# Nanobody variants against a nucleotidyltransferase domain-containing protein

Target, a nucleotidyltransferase domain-containing protein: MKKAQKIKKIPYLNYYEDRFINELIEKIKNLYPNIKKIILYGSKARGDFLEDSDIDLLFVVEKAIDKKTKFLIYDLISELEIKYTVLVSVVFACEEDFKTKKINFLSNIKKEGILLWLRE

Starting nanobody, numbered sequentially along the chain: EVQLLESGGGEVQPGGSLRLSCAASGFTMIVRYSSWYRQAPGKQREWVSVISHSGNTYYAESVKGRFTISRDNAKNTLYLQMSSLRAEDTAVYYCAKRAVSDDLVYRTYWGQGTLVTVKP

The two are predicted to dock like this:
Amino acid sequence: MKKAQKIKKIPYLNYYEDRFINELIEKIKNLYPNIKKIILYGSKARGDFLEDSDIDLLFVVEKAIDKKTKFLIYDLISELEIKYTVLVSVVFACEEDFKTKKINFLSNIKKEGILLWLRE
Amino acid sequence: EVQLLESGGGEVQPGGSLRLSCAASGFTMIVRYSSWYRQAPGKQREWVSVISHSGNTYYAESVKGRFTISRDNAKNTLYLQMSSLRAEDTAVYYCAKRAVSDDLVYRTYWGQGTLVTVKP
Repeated sequence: MKKAQKIKKIPYLNYYEDRFINELIEKIKNLYPNIKKIILYGSKARGDFLEDSDIDLLFVVEKAIDKKTKFLIYDLISELEIKYTVLVSVVFACEEDFKTKKINFLSNIKKEGILLWLRE
Repeated sequence: EVQLLESGGGEVQPGGSLRLSCAASGFTMIVRYSSWYRQAPGKQREWVSVISHSGNTYYAESVKGRFTISRDNAKNTLYLQMSSLRAEDTAVYYCAKRAVSDDLVYRTYWGQGTLVTVKP
């Protein structure tokens, strides 16, 4: 598998947020093969963020992710949140649900989301 | 409904001690990563201490050796033991927890805060 890379510049992320994203992608790509995409959404994708706004992330997975694996991922994220002094929100969606379900939340992400990383 | 309730604040003389508590309820899933922040009047909120899922503790340099973070997992309660208090420790202290509520989104939740005043 090729190393994960940021697909495009992220205009509304500051220096520490950008470094957080880069390290998160490196760890996720190597540890969690079920995760296929990481998408930035919300105010930092739109550009209407406030100073204390979270980094809103959608993790798209191939198969439903169990509770134990979610805990491990949340622990990883929390350690990186401390390291880079950032706040993050995370939601998971299965690729099938992301493609086929027309709920407002996922539909908005498909329109405004910025793809941060895609597994080959 | 999710709730974080801080308590234990008050007025104290320099060199005194206080113990803060934060009780959590109503969450679907609580990641055991928990932290304390504080905000002095006219200043930005700053990180104070964190306890990771595995129980490792970390402290801001300004409080290291004087403050001790701990938790009681059975009661879903986070603690901050503060000793050798100084005037510059005067602030509203906030509990923060990483958790998932019924919307299935991992994010940081904040309490309303408890005031600590160290008299000059």

All structures and effects described here were computed, and none was measured in an experiment.

## 1. Position 53

The first mutant had arginine in place of His53, a CDR2 residue that rested against the target's Asp75. The modelled interaction got stronger, and this became the best design so far. Arg53 formed a salt bridge with Asp75, and the charge pairing probably helped in this setting.

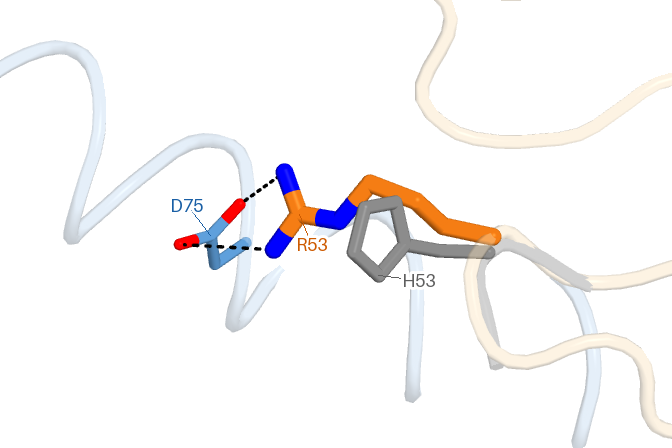
Arginine (orange) in place of His53 (gray, from the old binder laid onto the new pose), with target Asp75 (blue). These views use one predicted model apiece and draw its polar contacts as dashes; the text goes by what most predictions agree on, which may be fewer bonds.

## 2. Position 32

Next came phenylalanine in place of Arg32, which reached from CDR1 to form a salt bridge with target Asp75 and touch Ser78. The predicted effect was positive, and the substitution was kept. Phe32 lay against target Tyr74 and Asp75, while the binder's Gln44 gained a hydrogen bond to target Glu51. An aromatic ring may have suited this helical surface better than another positive charge.

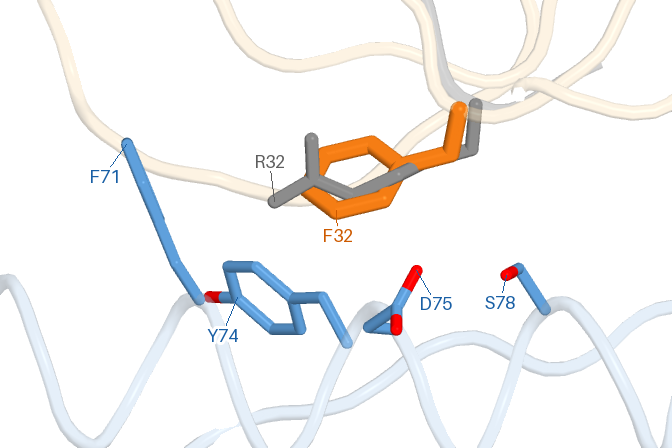
Phenylalanine in place of Arg32, with target Phe71, Tyr74, Asp75 and Ser78.

## 3. Position 106

Valine was tried in place of Tyr106, a CDR3 residue that contacted target Tyr74 and Glu81 and hydrogen-bonded to the latter. The mutant was a poorer predicted binder and was dropped. Val106 reached only Tyr74, and contacts elsewhere with target Phe71, Thr85 and Leu87 disappeared. Valine was probably too short to cover the site, and it had no hydroxyl for Glu81.

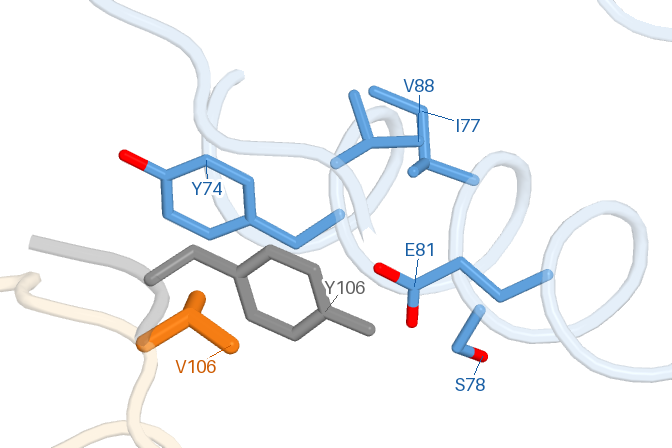
Valine in place of Tyr106, with target Tyr74, Ile77, Ser78, Glu81 and Val88.

## 4. Position 105

This mutant carried phenylalanine in place of Val105, a CDR3 residue that only grazed target Tyr74. Predicted binding was about the same, so valine stayed. The ring also just brushed Tyr74, suggesting that the extra bulk found little to engage.

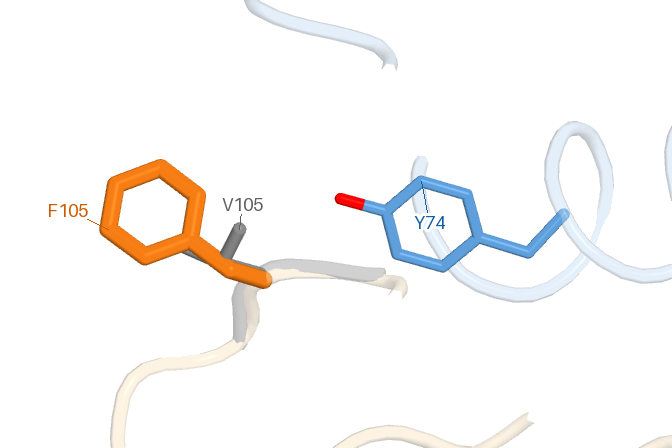
Phenylalanine in place of Val105, with target Tyr74.

## 5. Position 104

Glutamine went in place of Leu104 in CDR3, whose side chain met target Lys67 and Phe71 and whose backbone hydrogen-bonded to Tyr74. The modelled interaction hardly changed, and leucine was retained. Gln104 lost Phe71 but kept Lys67 and the backbone bond, so the leucine's contact with Phe71 seemed dispensable.

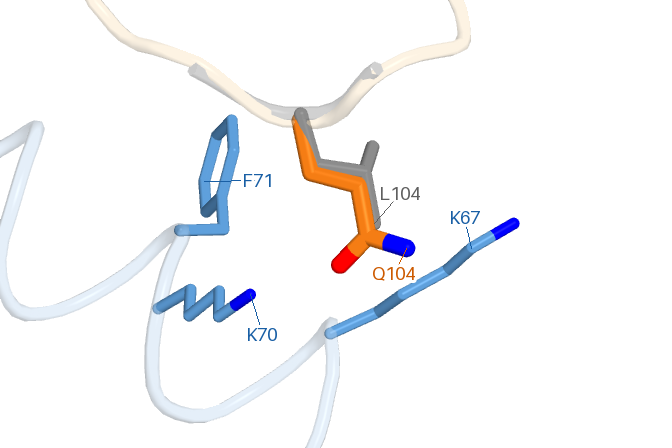
Glutamine in place of Leu104, with target Lys67, Lys70 and Phe71.

## 6. Position 53

Histidine returned in place of Arg53, the CDR2 salt-bridge partner of target Asp75. By the model, this mutant was about as likely to bind as the best design so far, which kept its arginine. His53 made no stable contact with the target. The salt bridge apparently mattered less once Phe32 was present, though the contacts did not show why.

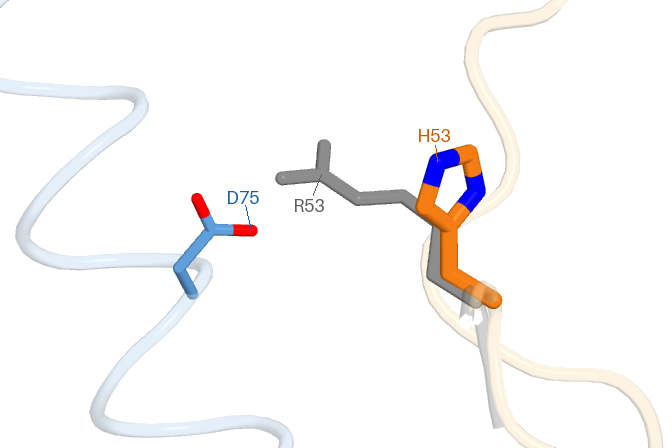
Histidine in place of Arg53, with target Asp75.

## 7. Positions 52 and 58

CDR2 received glycine in place of Ser52 and arginine in place of Tyr58. The serine had scarcely reached target Ile82, whereas the tyrosine had leaned on it. The predicted effect was neutral, and neither was adopted. Gly52 stayed marginal, while Arg58 kept the Ile82 contact and hydrogen-bonded to that residue's backbone and to target Thr85. Such bonds may have gained little because they replaced bonds to water.

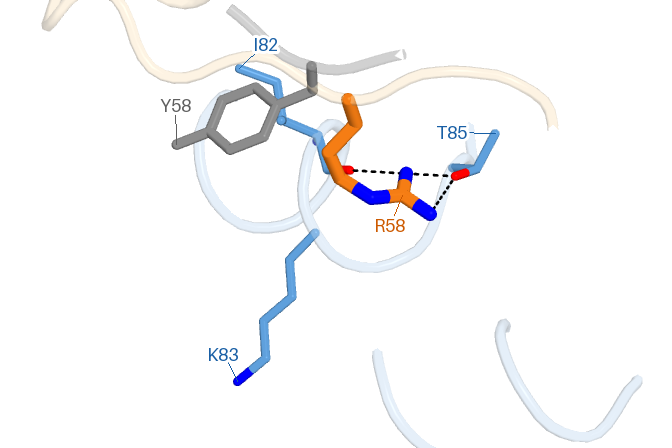
Arginine in place of Tyr58, with target Ile82, Lys83 and Thr85.

## 8. Positions 33 and 50

Tryptophan was put in place of both Tyr33 in CDR1 and Val50 in CDR2. Tyr33 had touched target Ser78, Glu81 and Ile82, hydrogen-bonding to Glu81, and Val50 had touched Ile82. The modelled interaction got much weaker, and the pair was discarded.

Trp33 kept the tyrosine's contacts and added target Leu87, while Trp50 extended to Glu81 and Thr85. Salt bridges to target Asp52 and Asp54 also appeared elsewhere. These gains did not explain the result. Two large rings may have crowded the same patch, but neither could be blamed individually.

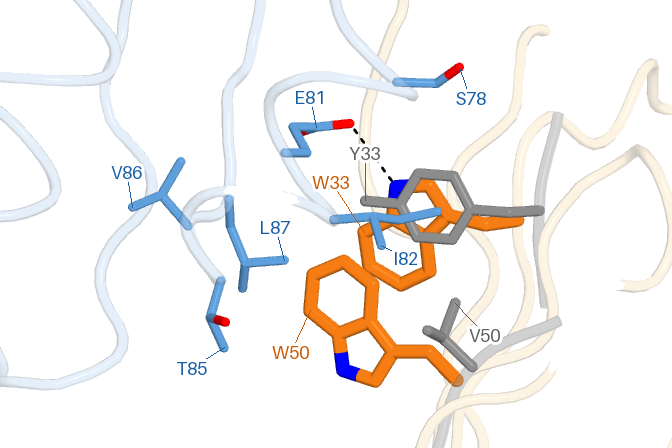
Tryptophans in place of Tyr33 and Val50, with target Ser78, Glu81, Ile82, Thr85 and Leu87.

## 9. Position 33

Methionine was tested in place of Tyr33, whose ring lay across target Ser78, Glu81 and Ile82. The mutant was less likely to bind, by the model, and was set aside. Met33 still touched Glu81 and Ile82 but lost Ser78 and the hydrogen bond to Glu81, and the binder's Trp47 left target Thr85. Those losses plausibly mattered in this version of the interface.

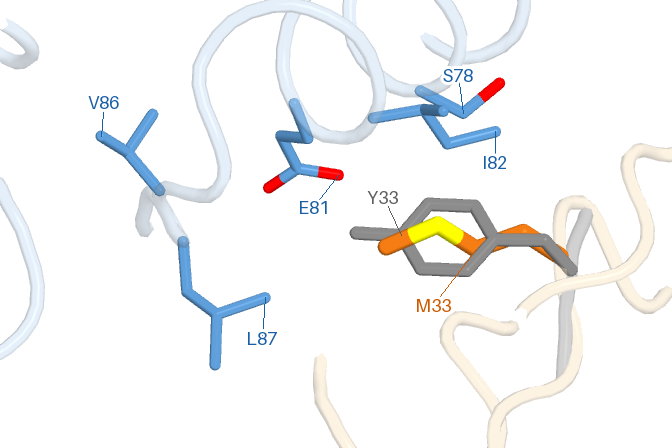
Methionine in place of Tyr33, with target Ser78, Glu81 and Ile82.

## 10. Positions 30 and 98

This mutant combined leucine in place of Ile30 in CDR1 with alanine in place of Arg98 in CDR3. Ile30 had touched target Phe71. Arg98 had formed a salt bridge with target Glu81, contacted Leu87 and hydrogen-bonded to the backbone of Val88. The result was a better predicted binder, and both substitutions were carried forward.

Leu30 stayed on Phe71, and Ala98 hardly reached Glu81. Further along CDR3, Val105 now met target Val91, while Tyr106 gained contact with target Ile77 and a backbone-to-backbone hydrogen bond with Val90. Removing the long arginine may have let the loop settle against the target's strand, although neither substitution was tested alone.

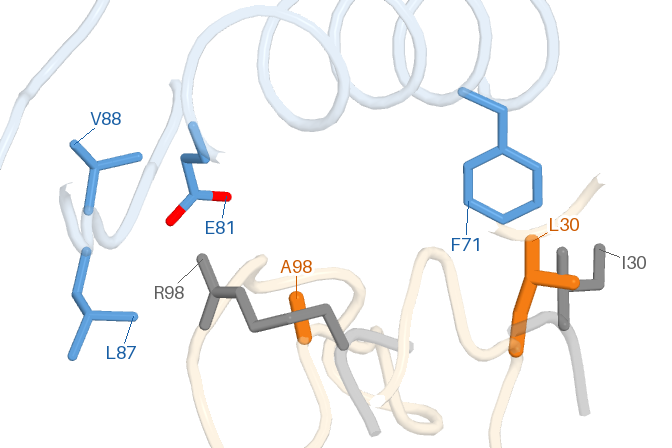
Alanine in place of Arg98 and leucine in place of Ile30, with target Phe71, Glu81, Leu87 and Val88.

## 11. Position 106

Asparagine went in place of Tyr106, which by now contacted target Tyr74, Ile77, Ser78, Glu81 and Val90. The predicted effect was strongly negative, and tyrosine stayed. Asn106 touched Tyr74 and hydrogen-bonded to the target backbone at Val88 and Val90, but the nanobody shifted and lost contacts with target Val91 and Leu87. A small polar side chain probably could not replace a ring spanning helix and strand.

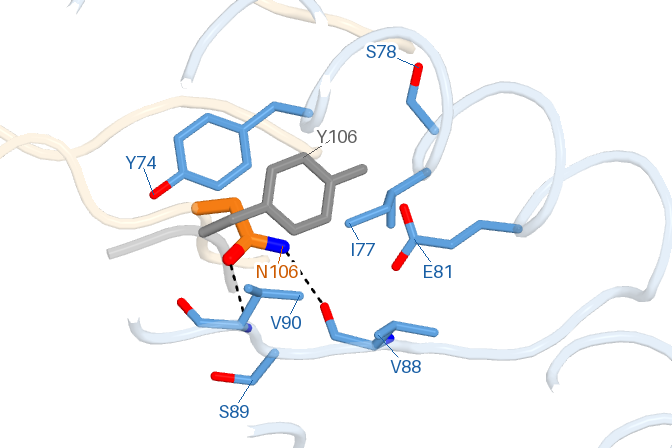
Asparagine in place of Tyr106, with target Tyr74, Ile77, Glu81, Val88 and Val90.

## 12. Position 32

Arginine was restored in place of Phe32, the CDR1 ring lying on target Tyr74 and Asp75. This made a far poorer predicted binder, so phenylalanine remained. Arg32 formed a salt bridge with Asp75 and touched target Phe71, but not Tyr74. As in mutant 2, covering Tyr74 seemed worth more than pairing charges from this position.

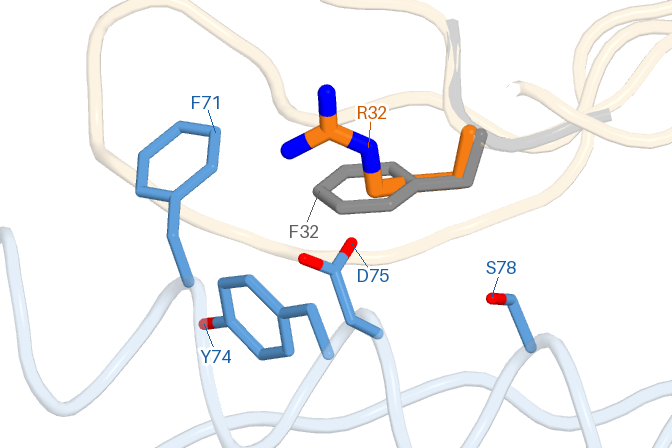
Arginine in place of Phe32, with target Phe71, Tyr74, Asp75 and Ser78.

## 13. Position 33

Methionine was tried again in place of Tyr33, which still touched target Ser78, Glu81 and Ile82. Predicted binding held roughly level, and the best design so far was unchanged. Met33 lost Ser78 and the Glu81 hydrogen bond as in mutant 9, but this time the binder's Trp47 did not lose its contact. The more closely seated CDR3 may have made the interface less dependent on Tyr33.

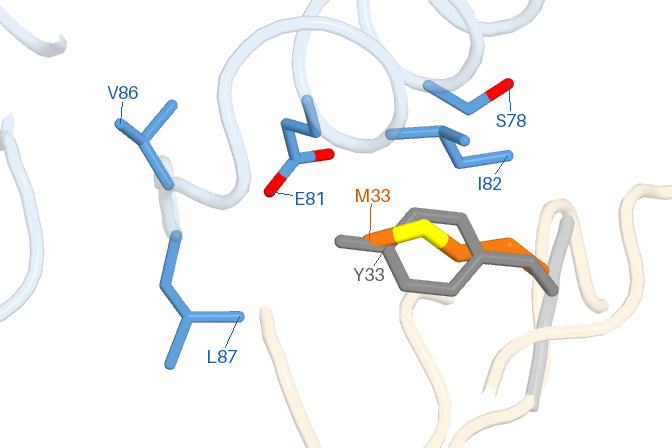
Methionine in place of Tyr33, with target Ser78, Glu81, Ile82, Val86 and Leu87.

## 14. Position 106

Phenylalanine in place of Tyr106 removed the hydroxyl from the CDR3 residue that hydrogen-bonded to target Glu81. The modelled interaction got weaker, and the substitution was rejected. Phe106 preserved the ring's contacts and the backbone bond with target Val90, losing only the bond to Glu81. This pointed to a contribution from the hydroxyl itself.

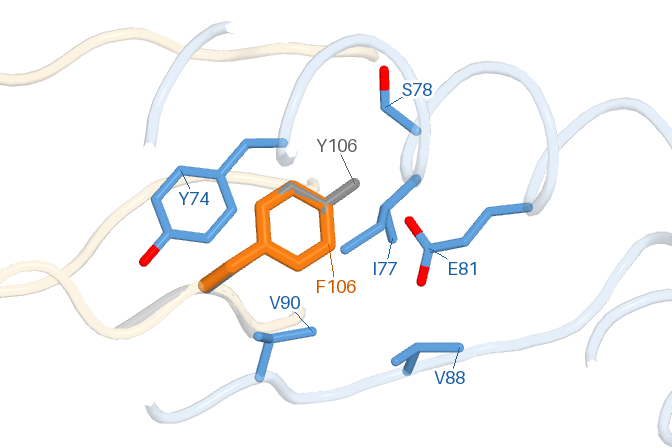
Phenylalanine in place of Tyr106, with target Tyr74, Ile77, Ser78, Glu81 and Val90.

## 15. Positions 52 and 104

Valine in place of Ser52 was paired with glutamine in place of Leu104. The serine had skimmed target Ile82, and the leucine had rested on Lys67 and Phe71. There was little predicted effect, and neither was kept. Val52 remained peripheral, and Gln104 held only its backbone bond to target Tyr74. The binder's Arg53 gained target Phe71, while its Tyr58 lost Ile82. Neither original side chain appeared essential.

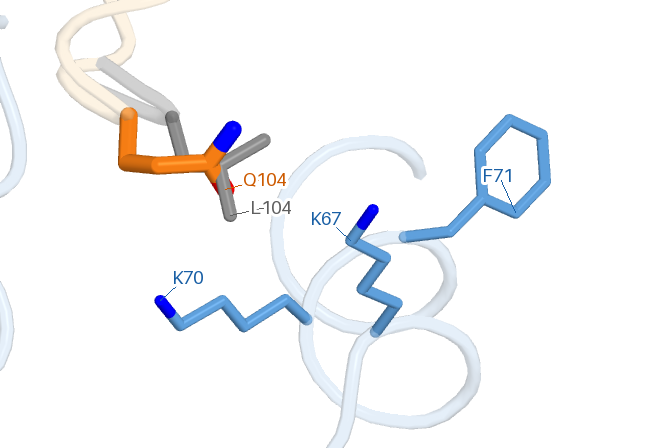
Glutamine in place of Leu104, with target Lys67, Lys70 and Phe71.

## 16. Position 50

Isoleucine went in place of Val50, a CDR2 neighbor of target Ile82. By the model, binding was about as likely as before, and valine stayed. Ile50 made the same contact, and the backbone of the binder's Arg45 gained a hydrogen bond to target Asp52. The site seemed to accept a slightly larger aliphatic group without rewarding it.

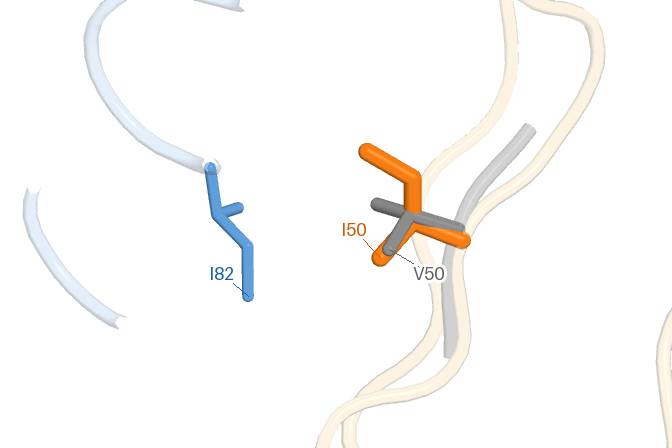
Isoleucine in place of Val50, with target Ile82.

## 17. Position 106

Tryptophan was put in place of Tyr106, which lay between the target's helix at Tyr74 to Glu81 and its strand at Val90. The mutant was much less likely to bind, by the model, and was dropped. Trp106 kept the same partners and hydrogen bonds and added target Val88, so the contacts did not account for the loss. The larger ring may have fitted only with strain.

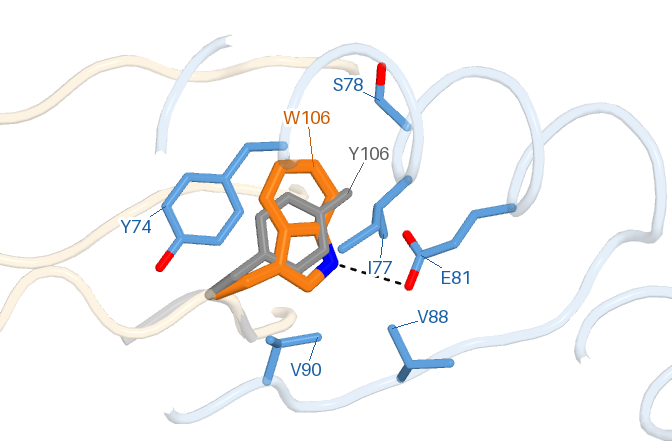
Tryptophan in place of Tyr106, with target Tyr74, Ile77, Ser78, Glu81, Val88 and Val90.

## 18. Position 52

This mutant had tryptophan in place of Ser52, the CDR2 residue at the fringe of target Ile82. The predicted effect was negative, and serine was retained. Trp52 spread over target Ser78, Glu79 and Ile82, and other contacts rearranged. The binder's Trp47 moved from target Thr85 to Ile82, its Tyr37 and Thr108 gained contacts, and its Gln44 and Tyr58 lost theirs. Since glycine and valine had been tolerated in paired substitutions, bulk was the likely problem.

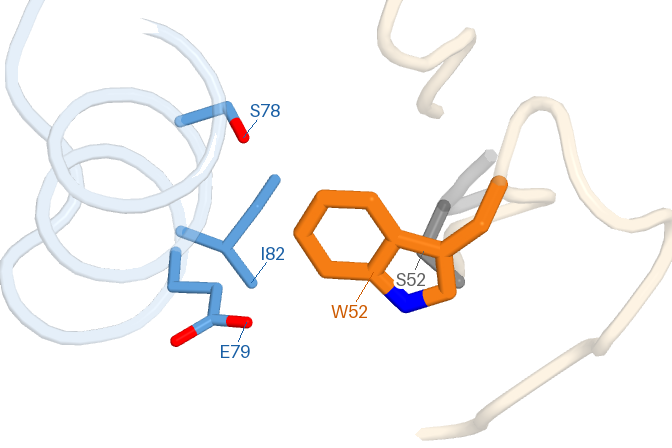
Tryptophan in place of Ser52, with target Ser78, Glu79 and Ile82.

## The best design and what the target favored

The best design overall was mutant 10: EVQLLESGGGEVQPGGSLRLSCAASGFTMLVFYSSWYRQAPGKQREWVSVISRSGNTYYAESVKGRFTISRDNAKNTLYLQMSSLRAEDTAVYYCAKAAVSDDLVYRTYWGQGTLVTVKP

It carried leucine in place of Ile30, phenylalanine in place of Arg32, arginine in place of His53 and alanine in place of Arg98. It was a far better predicted binder than the start, and its interface was modelled with confidence.

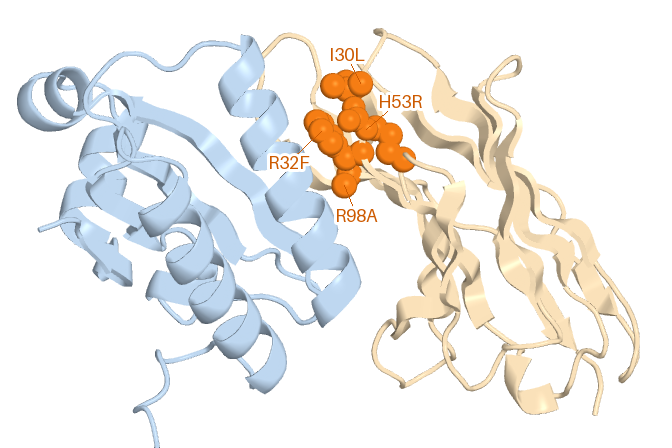
The whole final complex, with the target pale blue, the binder pale orange and side chains that differ from the start as orange spheres.

The predictions favored two aromatic residues on the binder above all. Tyr106 spanned the target's helix and strand, offering its hydroxyl to Glu81 and its backbone to Val90, and every replacement tried did worse. Phe32 covered target Tyr74 and outperformed arginine in both directions of the swap. The binder's Leu30 and Ala98 were favored as a pair, while the advantages of Arg53 beside target Asp75 and of Tyr33 beside target Glu81 depended on the surrounding sequence.

Binder positions 58, 104 and 105 tolerated the substitutions tried. Near target Ile82, the predictions favored keeping side chains modest, with valine or isoleucine at binder position 50 and a small residue at 52. They argued against tryptophan at 52, at 106, or at 33 and 50 together, where it touched more of the target yet weakened the modelled interaction.